# Refining a minibinder against Drosophila proteasome assembly chaperone 3

The binder in this study covered a largely hydrophobic surface of beta strands, edged by loops, on Drosophila proteasome assembly chaperone 3. An 84-residue minibinder, it laid its first two helices across those strands. All structures and outcomes described here were computed, not measured.

Target sequence: METMTKMESLKDQQEGGGDVSKLDSFSPFTSHTANLEAGQTNFTLRVLKMNGSTMLFLNAKDMEILDELAVAMPSRNPGQSQAVSSTIIGGHGQTDSSVLAAKLSRRYNRQFYVSLNLKLDRLVGPLFEKALITYINDHLEKFA

Starting binder: KIDFGEESEVLRLIRKILRRFKRKLKRLLRAFGGDDDDDEEYERRFRRDFERFILYLFDYLRDDDDDEDEEEFARRVRRIIRRA

Helix 1 ran from the target's Leu66, past Ile88, to Met73 and Arg76. Helix 2 covered the target's Leu48, Met50, Met55 and Phe57. Each mutant was made from the best design so far, the incumbent, and compared with it.

## 1. Ala31 to Phe and Tyr56 to Glu

Against the starting design, this mutant was predicted to bind far more weakly. Binder Ala31 had touched target Val84, while binder Tyr56 had rested on target Ser31 and Leu48. The mutant could not be placed reliably. Phenylalanine may have crowded a small space, or glutamate may have brought charge onto a nonpolar patch, but neither change was tested alone.

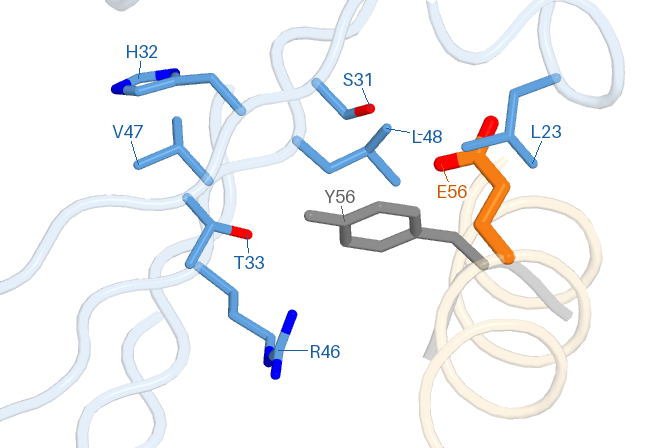
Tyr56 to Glu, overlaid on the earlier pose near target Ser31, Arg46 and Leu48, with the old side chain gray, the new one orange and target residues blue. In every panel, a dashed line is a polar contact in that particular model; the discussion ignores those that don't recur across predictions.

## 2. Tyr56 to Leu and Leu57 to Met

For this mutant, predicted affinity declined steeply. It replaced the tyrosine over target Leu48 and the leucine against target Phe57, and no trustworthy binding mode emerged. Both replacements were hydrophobic, suggesting that at least one site also needed a particular shape or chemistry.

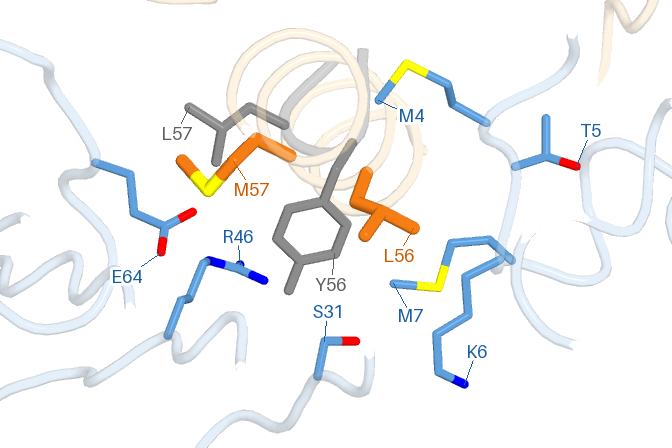
Tyr56 to Leu and Leu57 to Met, with target Ser31, Arg46 and Glu64.

## 3. Leu13 to His and Asp49 to Glu

These changes were a probable impairment to modelled binding. Binder Leu13 had leaned on target Leu66, and binder Asp49 had touched target Met50 and hydrogen-bonded to Ser53. The new pose was uncertain. Histidine may have been too polar for its neighbor, or glutamate too long to keep the hydrogen bond.

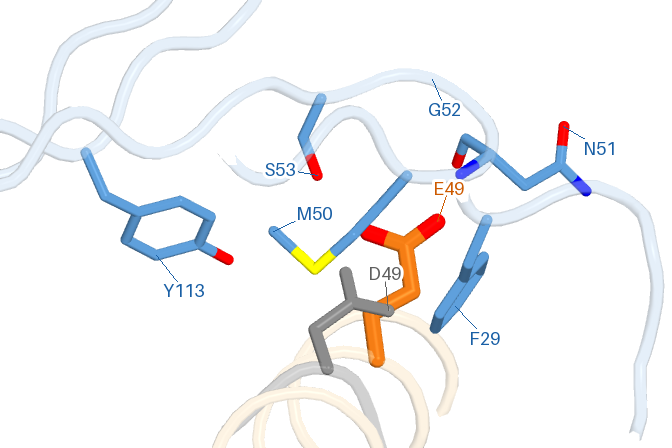
Asp49 to Glu, overlaid on the earlier pose near target Met50, Ser53 and Tyr113.

## 4. Phe32 to Tyr and Glu70 to Gln

When these changes were applied, binding was predicted to strengthen, and both entered the new incumbent. Phenylalanine had lain against target Met73, Pro74 and Arg76. Tyrosine kept those partners, reached Val84 and formed a backbone-to-backbone hydrogen bond with Arg76. Binder Arg45 also gained a hydrogen bond to the backbone of target Gly52. Position 70, on helix 3, made no lasting contact before or after, so tyrosine was the likelier contributor, although the pairing left that unproven.

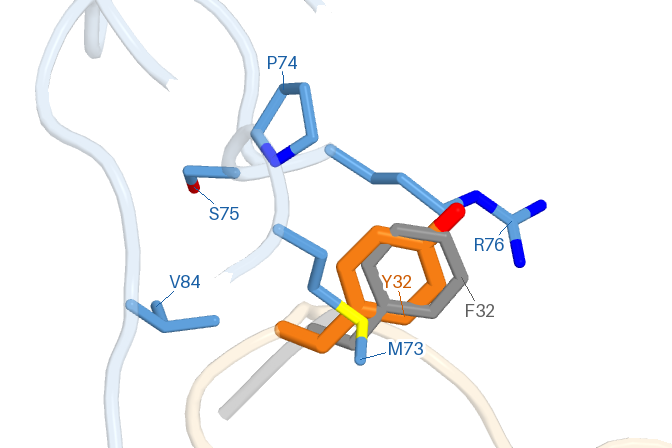
Phe32 to Tyr beside target Met73, Pro74, Arg76 and Val84.

## 5. Ile2 to Tyr and Leu28 to Gln

In summary, this pair was a large predicted setback. Position 2 only grazed the target in either form. Binder Leu28 had nestled against target Met73, Val84 and Ser85; glutamine gave up Met73 and hydrogen-bonded to Ser86 and the Ser85 backbone. Binder Phe4, Leu13 and Ile17 also lost hydrophobic contacts, though Tyr60 reached target Glu64. The new hydrogen bonds apparently could not repay the lost packing, perhaps because polar groups must shed water to form them.

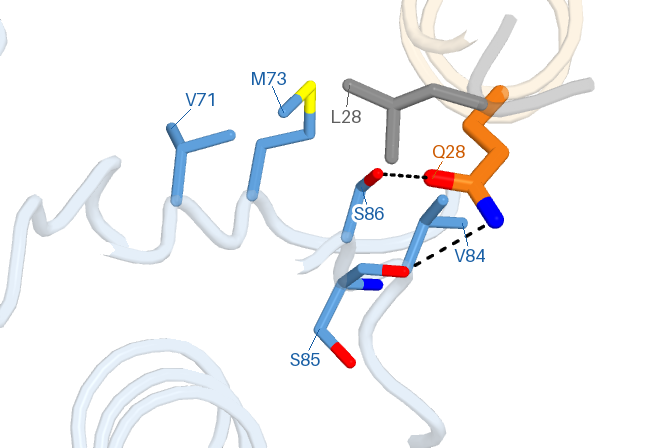
Leu28 to Gln among target Met73, Val84, Ser85 and Ser86.

## 6. Lys24 to Leu

Compared with the incumbent, the leucine mutant was expected to bind more weakly. Lysine had lain along target Thr87 and hydrogen-bonded to its backbone. Leucine, whose side chain cannot donate such a bond, touched target Ile88 instead. That polar link was probably worth more than the replacement packing, even with added contacts from binder Phe4 and Arg52.

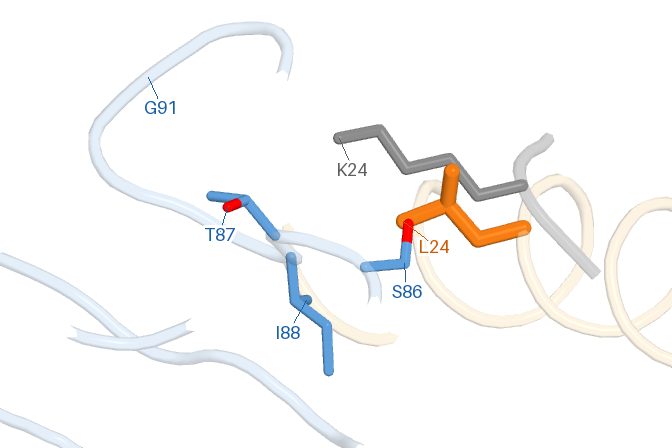
Lys24 to Leu near target Thr87 and Ile88.

## 7. Tyr60 to Met and Leu61 to Phe

Predicted affinity held steady for this mutant, so the incumbent stayed. Methionine met target Arg46 as tyrosine had, and phenylalanine inherited leucine's contacts with target Phe57 and Glu64. With mixed gains and losses elsewhere, this end of helix 2 appeared tolerant of different hydrophobic shapes.

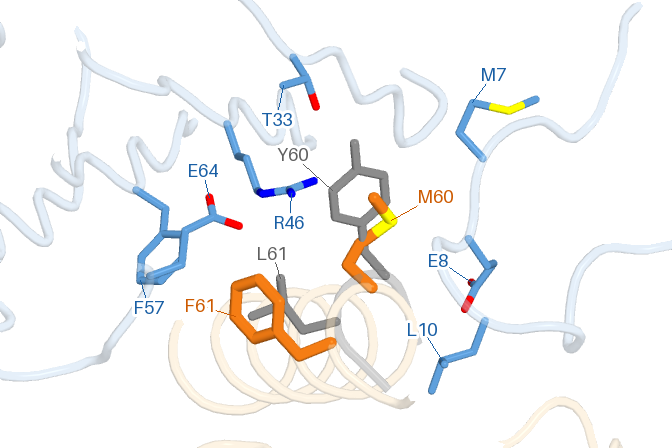
Tyr60 to Met and Leu61 to Phe near target Arg46, Phe57 and Glu64.

## 8. Ile17 to Leu and Asp49 to Glu

The prediction for this pair was a severe impairment. In the incumbent, binder Ile17 sat among target Leu69, Ile88 and Ile89, and binder Asp49 hydrogen-bonded to target Ser53 and Tyr113. No dependable pose was found for the mutant. Both changes preserved chemical character, so altered branching or extra length may have spoiled a close fit. Glutamate at 49 had now featured in two setbacks, though never alone.

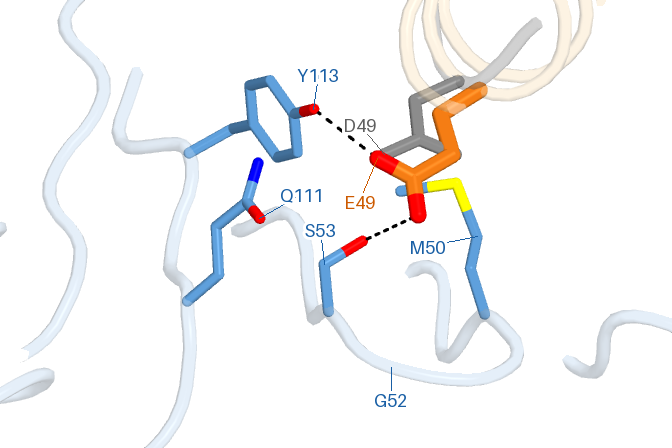
Asp49 to Glu with target Met50, Ser53 and Tyr113.

## 9. Asp64 to Glu

With this change, binding was expected to persist essentially unchanged, and it was not kept. Neither acid made sustained contact with the target from this binder loop, so the extra methylene presumably had little to disturb.

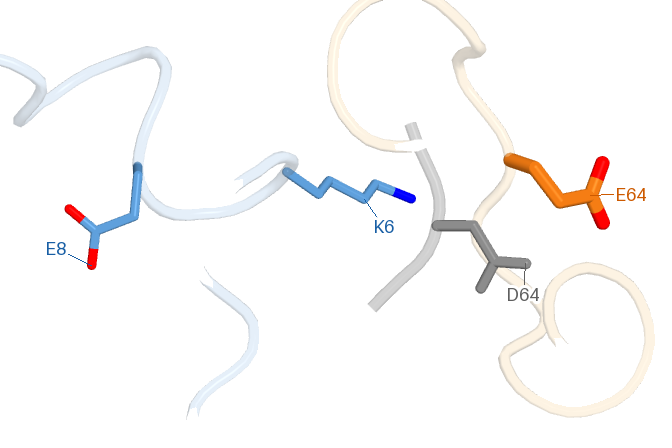
Asp64 to Glu with target Lys6 and Glu8.

## 10. Tyr32 to Asp

Overall, this was computed to be a neutral change, and tyrosine stayed. Aspartate lost the ring's packing against target Met73, Pro74 and Arg76 but kept Val84, and it hydrogen-bonded to Ser75 and the Arg76 backbone. Polar contacts with this target loop seemed able to substitute for aromatic ones, although contacts also shifted elsewhere.

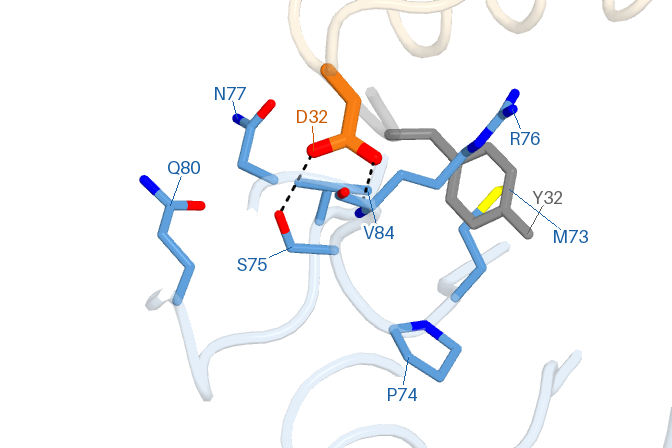
Tyr32 to Asp beside target Met73, Ser75, Arg76 and Val84.

## 11. Asp3 to His

This mutant and the incumbent were predicted to bind about equally, so aspartate remained. It had no regular partner, and histidine merely brushed target Glu64 and Ile65. Such glancing contact probably buried too little surface to matter.

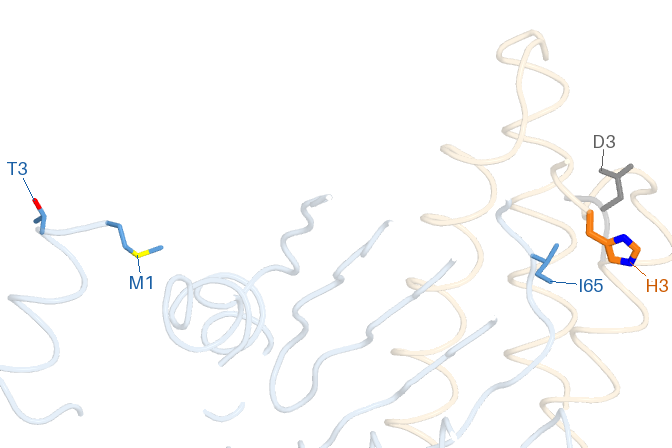
Asp3 to His with target Met1, Thr3 and Ile65.

## 12. Asp64 to Glu and Glu71 to Lys

For this pair, modelled affinity stayed level, and neither change was adopted. Neither position engaged the target consistently, even after the charge reversal on helix 3. Elsewhere, binder Tyr32 gained a hydrogen bond to target Arg76 while binder Arg45 and Leu61 lost contacts, with no evident net effect.

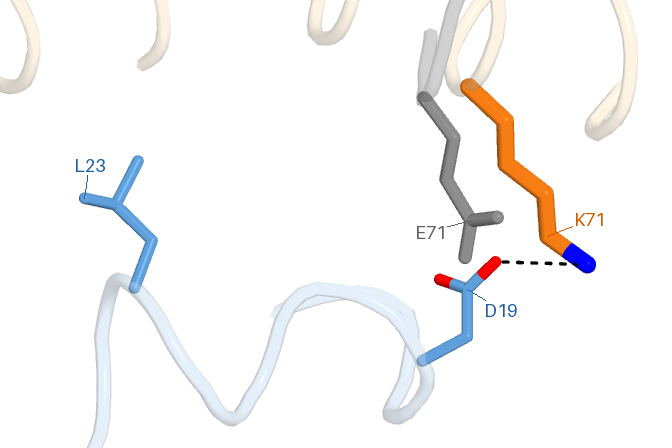
Glu71 to Lys with target Asp19 and Leu23.

## 13. Phe4 to Pro

Proline was a probable impairment to predicted binding. From the binder's opening loop, phenylalanine had reached target Phe57, Ile65 and Leu66, whereas proline held no stable contact. Uncovering that hydrophobic patch was a plausible cause, though proline's constrained backbone may also have redirected the loop.

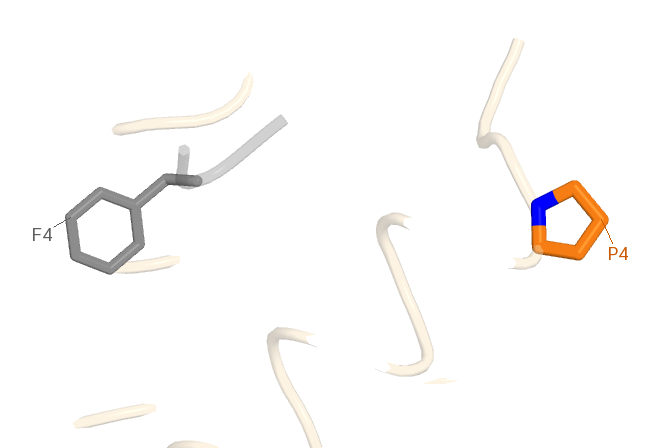
Phe4 to Pro, with the old binder overlaid on the new pose and no target residue near enough to draw.

## 14. Tyr32 to Arg

With arginine in place, binding was predicted to strengthen, and this mutant became the incumbent. Arginine retained contact with target Met73 and Arg76, including the backbone hydrogen bond, and exchanged Pro74 and Val84 for Ser75. Its long aliphatic stem can pack while its charged tip stays solvated. Yet it brought positive charge close to target Arg76, and contacts were lost elsewhere, so the contacts did not readily explain the gain.

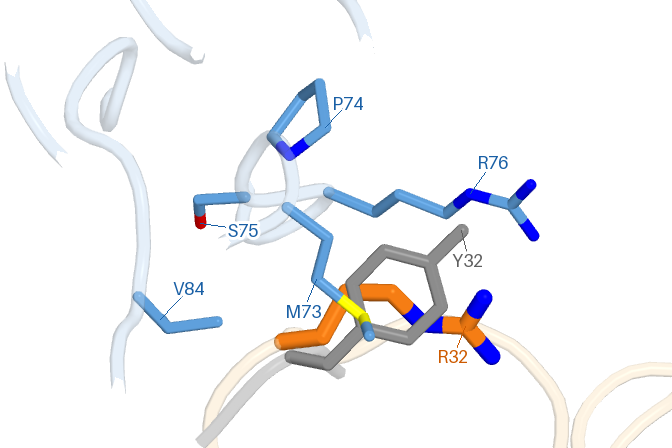
Tyr32 to Arg beside target Met73, Ser75 and Arg76.

## 15. Gly33 to Arg

This change amounted to a predicted setback. Glycine had skimmed target Arg76 and Asn77, while arginine settled against Asn77. Despite that fuller contact, the binder's loop may have needed glycine's backbone freedom, or a further positive charge here may have been one too many.

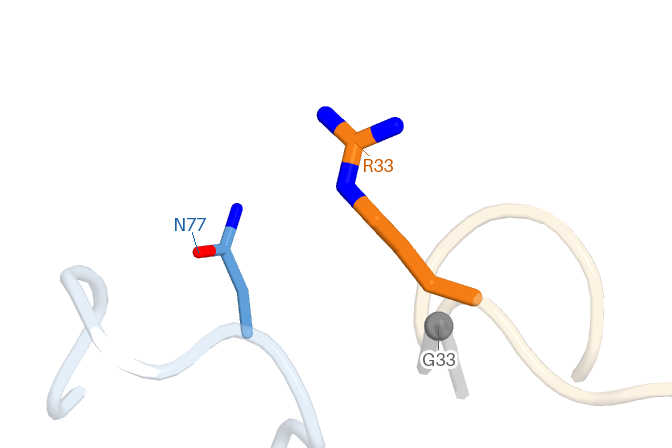
Gly33 to Arg beside target Asn77.

## 16. Tyr60 to Val

Set against the incumbent, the valine mutant was predicted to bind more tightly, and replaced it. Both side chains touched target Arg46, but binder Phe53 now also reached target Leu66. The smaller residue may have let helix 2 seat more closely, an indirect effect that the contacts only hinted at.

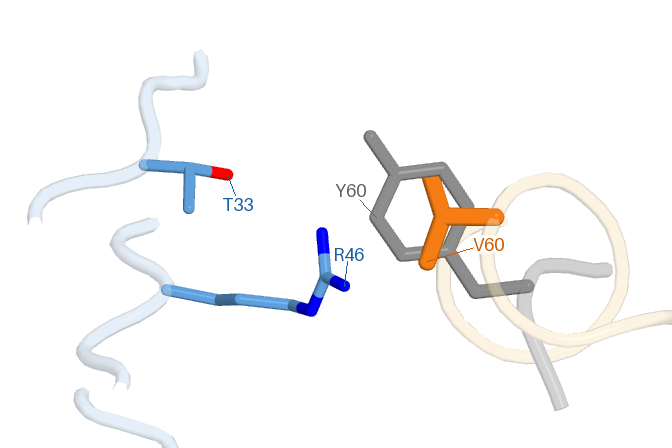
Tyr60 to Val near target Thr33 and Arg46.

## The resulting design

The best design carried Phe32 to Arg, Tyr60 to Val and Glu70 to Gln. It had a confidently modelled interface and was predicted to bind far better than the start.

Final binder: KIDFGEESEVLRLIRKILRRFKRKLKRLLRARGGDDDDDEEYERRFRRDFERFILYLFDVLRDDDDDEDQEEFARRVRRIIRRA

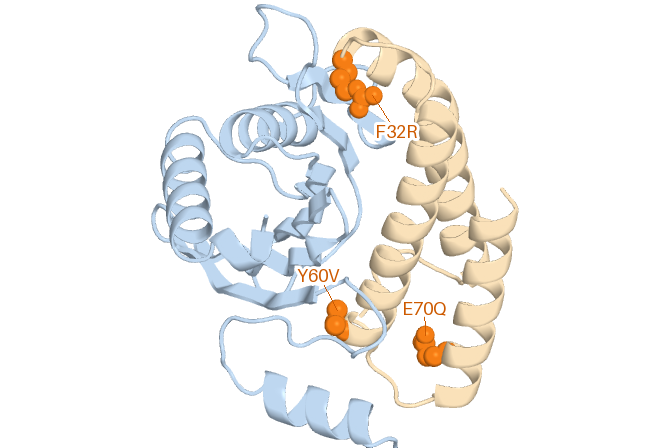
The final complex, with the target pale blue, the binder pale orange and side chains that differ from the start as orange spheres.

## What this target wants

The predictions favored a hydrophobic center. On helix 1, Leu13 covered target Leu66, binder Ile17 and Phe21 covered target Ile88, and binder Leu28 met target Met73 and Val84. On helix 2, Phe53, Tyr56 and Leu57 covered target Leu48, Met55 and Phe57. Binder Lys24 and Asp49 supplied hydrogen bonds to the target's Thr87 backbone and Ser53. Support for most of these positions came from contacts or paired changes alone.

At the binder's edges, the predictions favored a small hydrophobic valine at 60 and a polar residue engaging the target's Arg76 loop at 32, with arginine the best tried. They disfavored leucine at 24, proline at 4, arginine at 33, and paired changes that added polarity to the center or reshaped it. Changes confined to positions with little target contact offered no predicted gain.